User: Which surface of Fumarase D, from Enterobacterales, does this antibody Fv cover?

Target: MRMSEIETNQDIYHDACFVAGMCCMKLASEGGEINRERLAIELMRLLGTLIEKREECPPSLLFAIEQLRGEPDDEVGGESY

Starting design: VH: QVQLQQSRAELARPGASVKMSCKASGYTFTLYKIQWVKQRPGQALEWIGYIRPANGRTKNNQKFKDKATLTADKSSSTAYMQLSSLTSDDSAVYYCARASGHNDYWGQGTTLTVSS VL: DIVLTQSPAILSVTPGDSVSLSCRASQSIRFLIHWYQQRSHESPRLLITYLTLRLSGIPSRFSGNGSGTDFTLNINSVETEDFGMYFCQQILSYPYTFGGGTKLEIK

Co-folded model of the target and the binder:
Amino acid sequence: MRMSEIETNQDIYHDACFVAGMCCMKLASEGGEINRERLAIELMRLLGTLIEKREECPPSLLFAIEQLRGEPDDEVGGESY
Amino acid sequence: QVQLQQSRAELARPGASVKMSCKASGYTFTLYKIQWVKQRPGQALEWIGYIRPANGRTKNNQKFKDKATLTADKSSSTAYMQLSSLTSDDSAVYYCARASGHNDYWGQGTTLTVSS
Amino acid sequence: DIVLTQSPAILSVTPGDSVSLSCRASQSIRFLIHWYQQRSHESPRLLITYLTLRLSGIPSRFSGNGSGTDFTLNINSVETEDFGMYFCQQILSYPYTFGGGTKLEIK
């Protein structure tokens, strides 16, 4: 099974950039360091709230979390220039 | 529509290496990680790792560190997994999948049989 | 590595029954759990992500709940197409391990 949503994939990416940008601006307003870990924490807090309240979760939030959360990647695999 | 098309079944001898492919279509290849999963007959799924096609970086299950090598070719929108030093324990179906948390796309699986 | 223990290993039911499948983690994984379905001779299919979030197209008879280390996948009124294997997966930390699976079969 699957969803056929090419245009939705582009919308998800753009919306994820927007929500990540909002988190960056929030961290900036608090005067703290902005980095991958801090952004992921903010996004995870948003997700946790939605889960607890049983609310809908935008696909873009999940995308952003999965791009940013976790340890840095291990090593460069096989990228060509 | 999103598709992940995997290469044909492989038959190999112990000690050899194989390289299987996962051709992506229907989306922007560089926006999403490609995950790889192993499943031996009648058994559970095992997480091998993922690759980020945009830059070739990976995250690998330590169990497969010396077994599986993940690569990607942006120009052909194809991810690859090479398995080395094959043993009968490597006989399994291997899946590639695009993980997005909201969307779920899987290849059809590539069956590897390792026999003497 | 975080170990996920699924029970029962086999669950035999009649279409129309409601069932609960258990997944227990060796340490707290918060809400960082996914549930997959795999029908015979098919690729796995993600049903529920992040504890409770059903993917688009997944029937509402599927639901997830739990917390910490104890998690449940519920299927209200099993349909004939629901028979197959079910796996949980933790995504708290690498490697993202799977449970051993529960086979849902017709009685």

Reply: It covers a hydrophobic helical patch around target M44, L47, I51 and L62, a neighboring surface around N9, Y13 and F63, and an acid-rich stretch from E66 onward. Numbering is sequential along each chain. All structures here are modeled, and all outcomes are predicted from them rather than measured.

User: What does heavy-chain S100→K do?

Reply: The mutant is a far poorer predicted binder. Serine grazes target E66, but the lysine mutant cannot be placed reliably, so contacts offer no explanation.

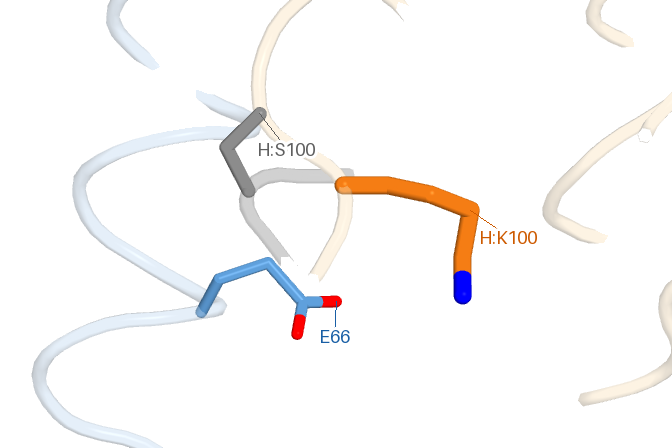
Heavy-chain S100→K near target E66, with the old side chain gray, the new orange and target residues blue. Each close-up shows one of several predicted models, with close polar atoms joined by dashes; the text follows the consensus of the predictions, so the two can differ.

User: And heavy-chain L31→W + Y32→G + S100→K?

Reply: Predicted affinity is far lower. Originally, leucine meets target Y13, and tyrosine meets N9 and F63. The mutant's placement is too uncertain to show what replaces these contacts.

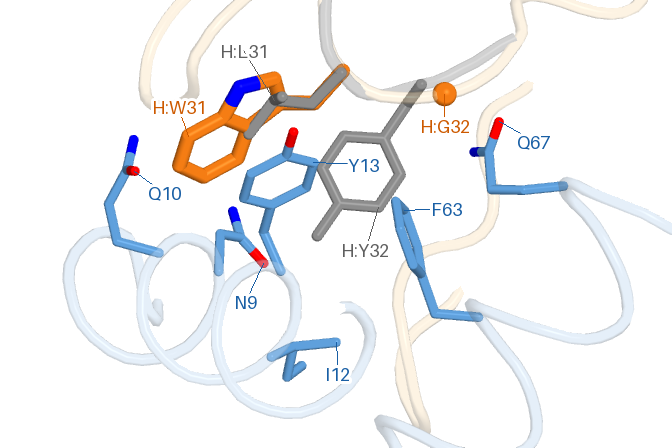
Heavy-chain L31→W + Y32→G, overlaid on the earlier pose, near target N9, Y13 and F63.

User: Heavy-chain T58→V?

Reply: Predicted affinity is essentially unchanged. Valine adds contact with target G77 and keeps the backbone hydrogen bond to D74, which needs no side-chain hydroxyl.

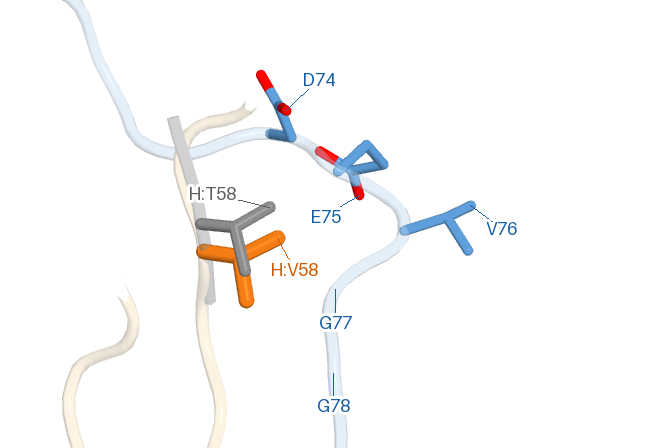
Heavy-chain T58→V near target D74 and G77.

User: Heavy-chain L31→W + light-chain R30→D?

Reply: This is a better predicted binder and becomes the working design. Tryptophan's broad ring extends the packing from target Y13 to N9 and Q10. Arginine only brushed target M44, and aspartate has no stable partner. The added packing plausibly helps, but neither mutation is tested alone.

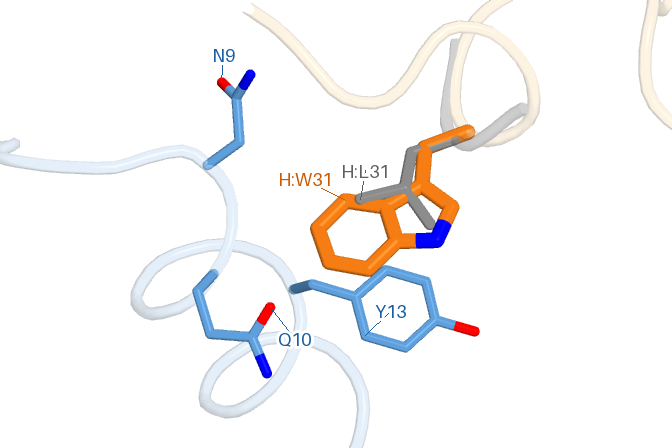
Heavy-chain L31→W near target N9, Q10 and Y13.

User: What about heavy-chain S100→K on this background?

Reply: It is computed to be unfavorable. Serine's slight contact with target E66 goes, and lysine finds no lasting replacement. A salt bridge from heavy-chain R57 to target E75 also disappears.

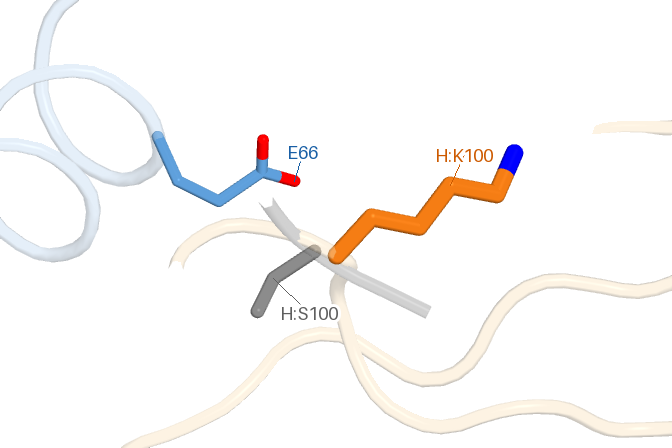
Heavy-chain S100→K beside target E66.

User: Heavy-chain Y32→G alone?

Reply: Predicted affinity is higher, so it joins the working design. Tyrosine's packing against target F63 gives way to a backbone hydrogen bond with Q67. The binder shifts, and heavy-chain K33 and R52 gain hydrogen bonds to the target backbone. Removing the ring may allow closer seating.

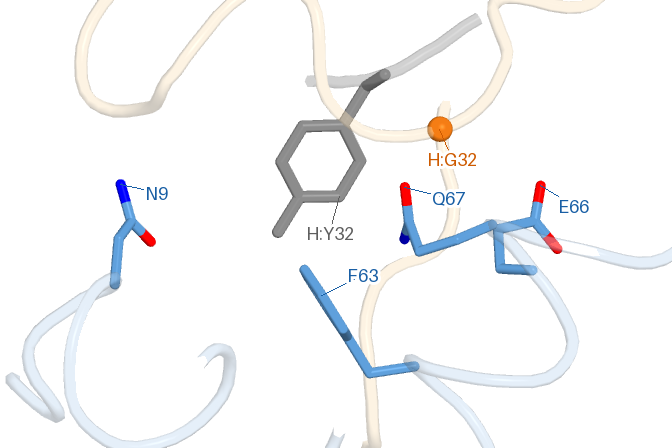
Heavy-chain Y32→G near target F63 and Q67.

User: Heavy-chain N103→Y?

Reply: It is computed to be neutral and is not kept. Tyrosine reaches target F63 where asparagine had no partner, but heavy-chain K33 loses its packing against target E66.

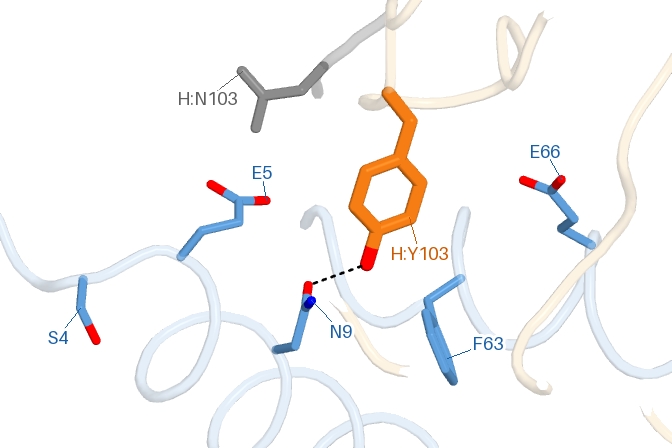
Heavy-chain N103→Y near target F63 and E66.

User: Heavy-chain Y50→N + light-chain Y94→V?

Reply: This is a poorer predicted binder. The heavy-chain tyrosine lay against target E71 and hydrogen-bonded to it, while the light-chain one skimmed G70 and E71. Both replacements lose contact, probably because they are too short.

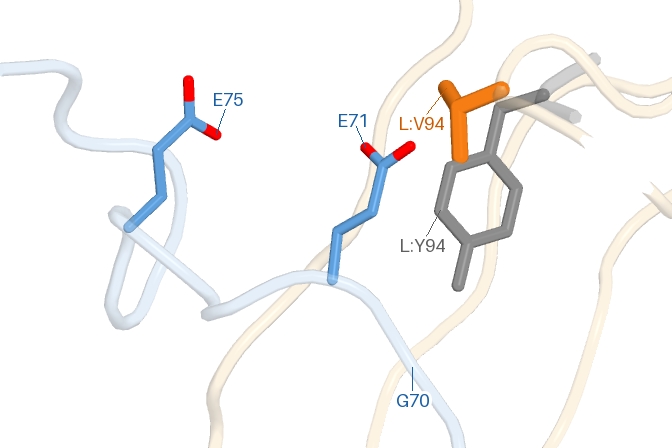
Light-chain Y94→V near target G70 and E71.

User: Heavy-chain R57→K + light-chain Y50→F?

Reply: Predicted affinity is much lower. Lysine loses arginine's salt bridge to target D74 and most of its contact with E71. Phenylalanine retains the packing against target L47 and L62. That points toward the arginine, although the missing tyrosine hydroxyl could matter too.

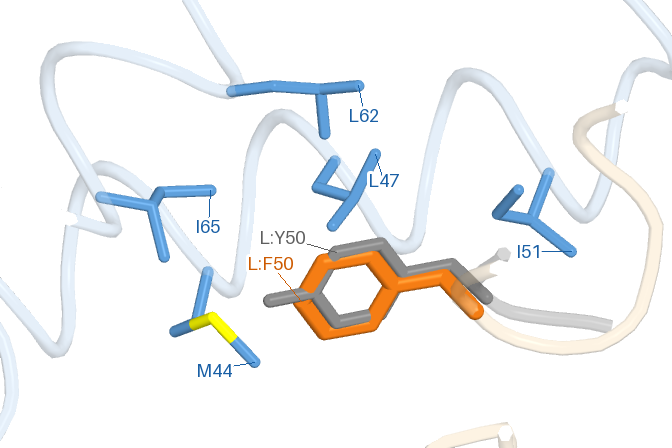
Light-chain Y50→F near target L47 and L62.

User: Heavy-chain W31→N + light-chain L53→W?

Reply: The pair is computed to be strongly unfavorable. Asparagine keeps target Y13 but loses N9 and F63. In a shifted pose, the light-chain tryptophan gives up leucine's contact with target L62 and spreads toward the target's N-terminus. A wider footprint need not mean a better fit.

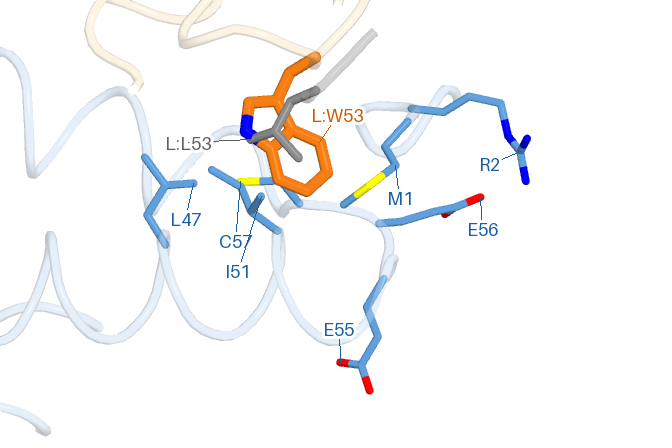
Light-chain L53→W near target M1, I51 and C57.

User: Heavy-chain Y27→N + G101→S + light-chain L51→T?

Reply: This is a much poorer predicted binder. All three original residues made only glancing contacts. Serine now presses on target L62, the binder moves, and heavy-chain R52 loses hydrogen bonds to the backbone of target E66 and R69, a possible cause.

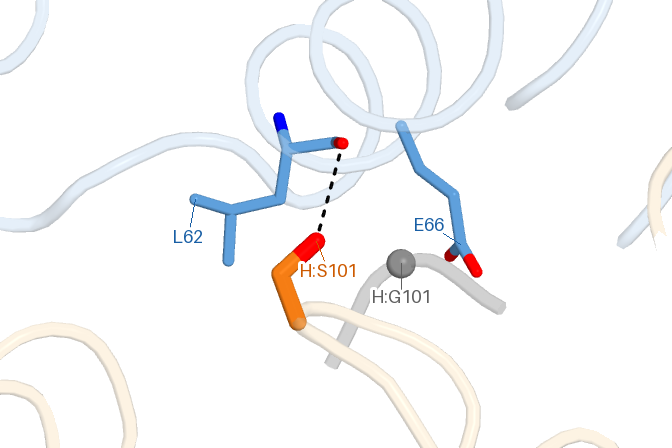
Heavy-chain G101→S near target L62 and E66, with the old binder overlaid on the new pose.

User: Heavy-chain A99→K?

Reply: Predicted affinity stays about level. Lysine rests against target E66, which alanine hardly reached, but heavy-chain K33 and R52 lose contacts there, perhaps canceling the gain.

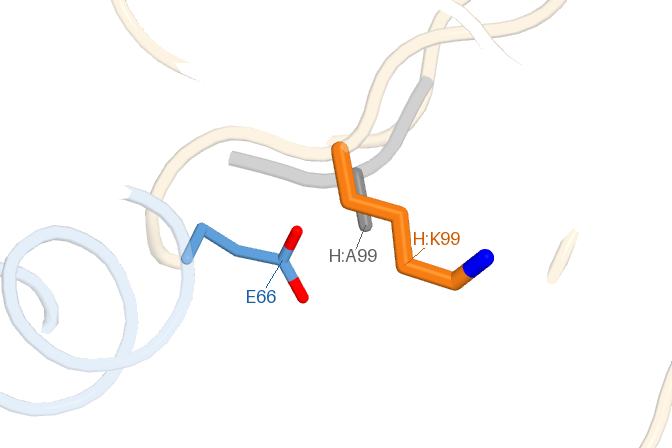
Heavy-chain A99→K beside target E66.

User: Heavy-chain T28→L + R52→Y?

Reply: Predicted affinity is lower. Position 28 stays out of contact. Arginine, despite the nearby positive charge of target R36, formed a salt bridge with E71 and hydrogen bonds to the backbone of E66, Q67 and R69. Tyrosine merely leans on target P72, so the lost polar network is the likely cost.

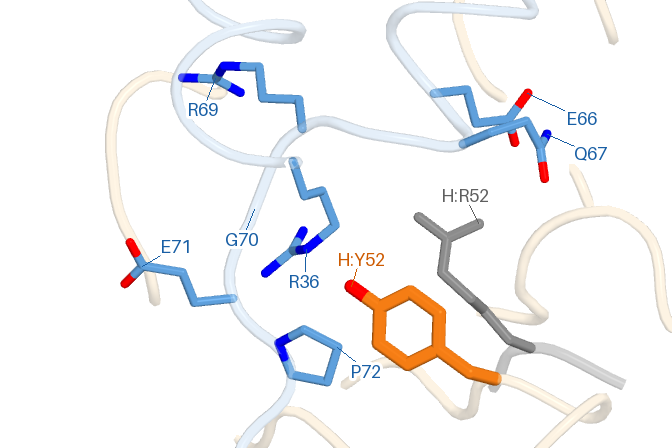
Heavy-chain R52→Y near target R36, E71 and P72.

User: Heavy-chain N103→Y + light-chain F31→S?

Reply: The mutant is a far poorer predicted binder. Serine abandons phenylalanine's patch of target M44, L47, G48 and I51, while tyrosine reaches E7, I12 and P59 in an altered pose. Since the tyrosine alone was neutral, losing phenylalanine is probably responsible.

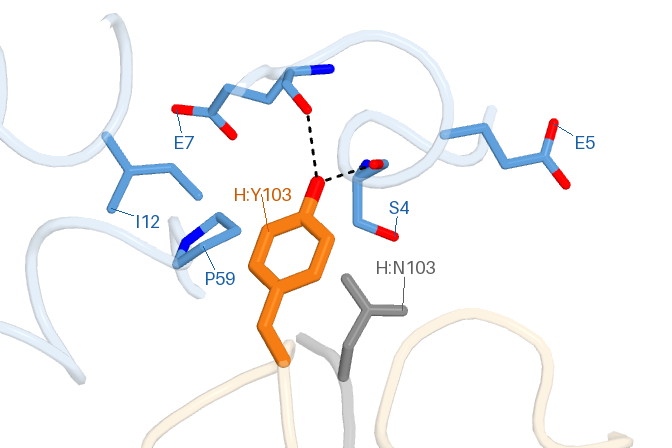
Heavy-chain N103→Y near target E7, I12 and P59.

User: Heavy-chain A99→M + light-chain F31→L + L92→Y?

Reply: Together they are computed to be unfavorable. The pose changes, methionine engages target E66 and Q67, and tyrosine preserves the backbone bond to R69. Leucine only skims the patch phenylalanine covered, suggesting that size and shape matter alongside hydrophobicity.

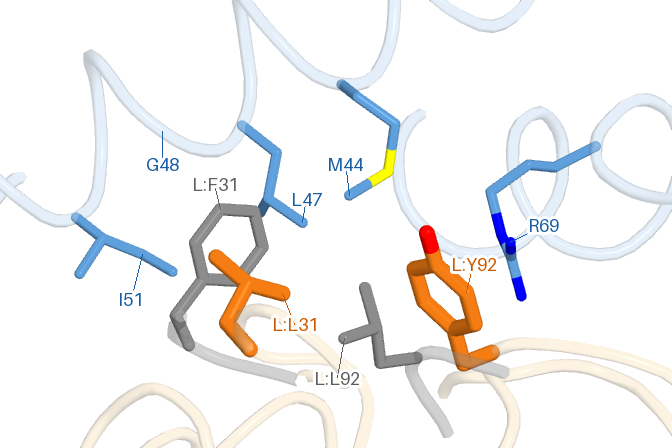
Light-chain F31→L + L92→Y near target M44, L47, I51 and R69.

User: Heavy-chain S100→K + light-chain L51→K + I91→T?

Reply: Predicted affinity is higher, and all three enter the working design. Heavy-chain K100 hydrogen-bonds to target N9, where serine just grazed F63. The light-chain replacements retain a faint contact with target I51 and a backbone bond to R69. The earlier reseating may now let K100 reach a partner, but its contribution is not isolated.

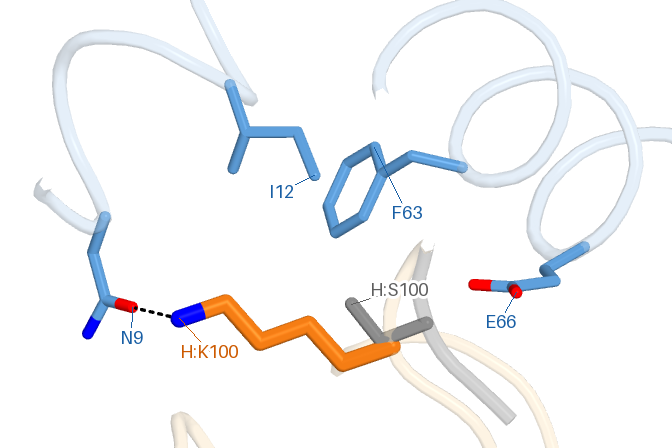
Heavy-chain S100→K near target N9 and F63.

User: Heavy-chain A99→P + G101→W?

Reply: This is a comparable predicted binder, so the working design stands. Proline meets target E66, and tryptophan covers I12, L62, F63 and E66. However, the binder shifts and heavy-chain K100 and H102 lose hydrogen bonds, possibly offsetting that packing.

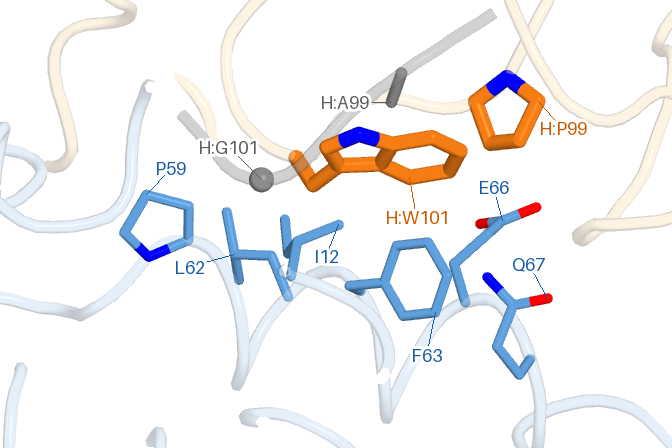
Heavy-chain A99→P + G101→W near target L62, F63 and E66.

User: Heavy-chain T28→S + G32→N + light-chain F31→V?

Reply: Predicted affinity is far lower. Threonine scarcely met target N9, glycine bonded to Q67, and phenylalanine covered the hydrophobic patch and Y81. No dependable pose emerges, leaving the cause unresolved.

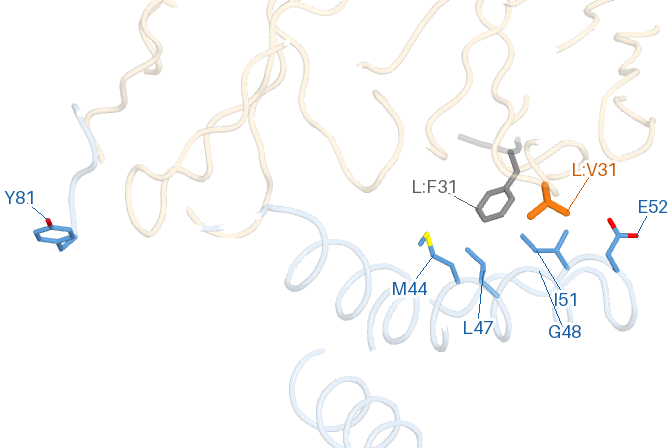
Light-chain F31→V near target M44, L47, I51 and Y81.

User: Which design is best overall?

Reply: It carries heavy-chain L31→W + Y32→G + S100→K and light-chain R30→D + L51→K + I91→T. It is a far better predicted binder than the start, with a confidently modeled interface.

Final design: VH: QVQLQQSRAELARPGASVKMSCKASGYTFTWGKIQWVKQRPGQALEWIGYIRPANGRTKNNQKFKDKATLTADKSSSTAYMQLSSLTSDDSAVYYCARAKGHNDYWGQGTTLTVSS VL: DIVLTQSPAILSVTPGDSVSLSCRASQSIDFLIHWYQQRSHESPRLLITYKTLRLSGIPSRFSGNGSGTDFTLNINSVETEDFGMYFCQQTLSYPYTFGGGTKLEIK

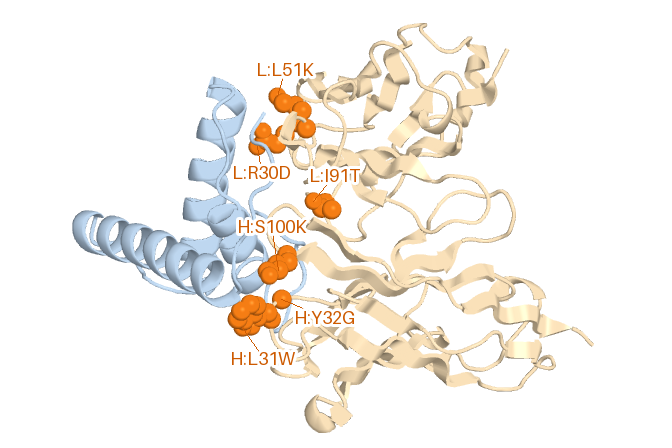
The final complex, with the target pale blue, the binder pale orange and mutated side chains as orange spheres.

User: What does this target want from a binder?

Reply: The predictions favor hydrophobic cover from the light chain: aromatic F31 over target M44, L47, G48 and I51, with Y50 and L53 around target L62.

In the heavy chain, they favor a broad ring at 31 against target N9, Y13 and F63, glycine at 32 beside target Q67, and the hydrogen-bond donors K33 and R52 facing the target backbone. Heavy-chain Y50 and R57 seem worth keeping, though each is changed only alongside another mutation. Lysine at heavy-chain 100 appears in an improved design only when it reaches target N9.

They argue against shrinking light-chain F31 or the heavy-chain tryptophan at 31, and against adding bulk at the expense of existing hydrogen bonds.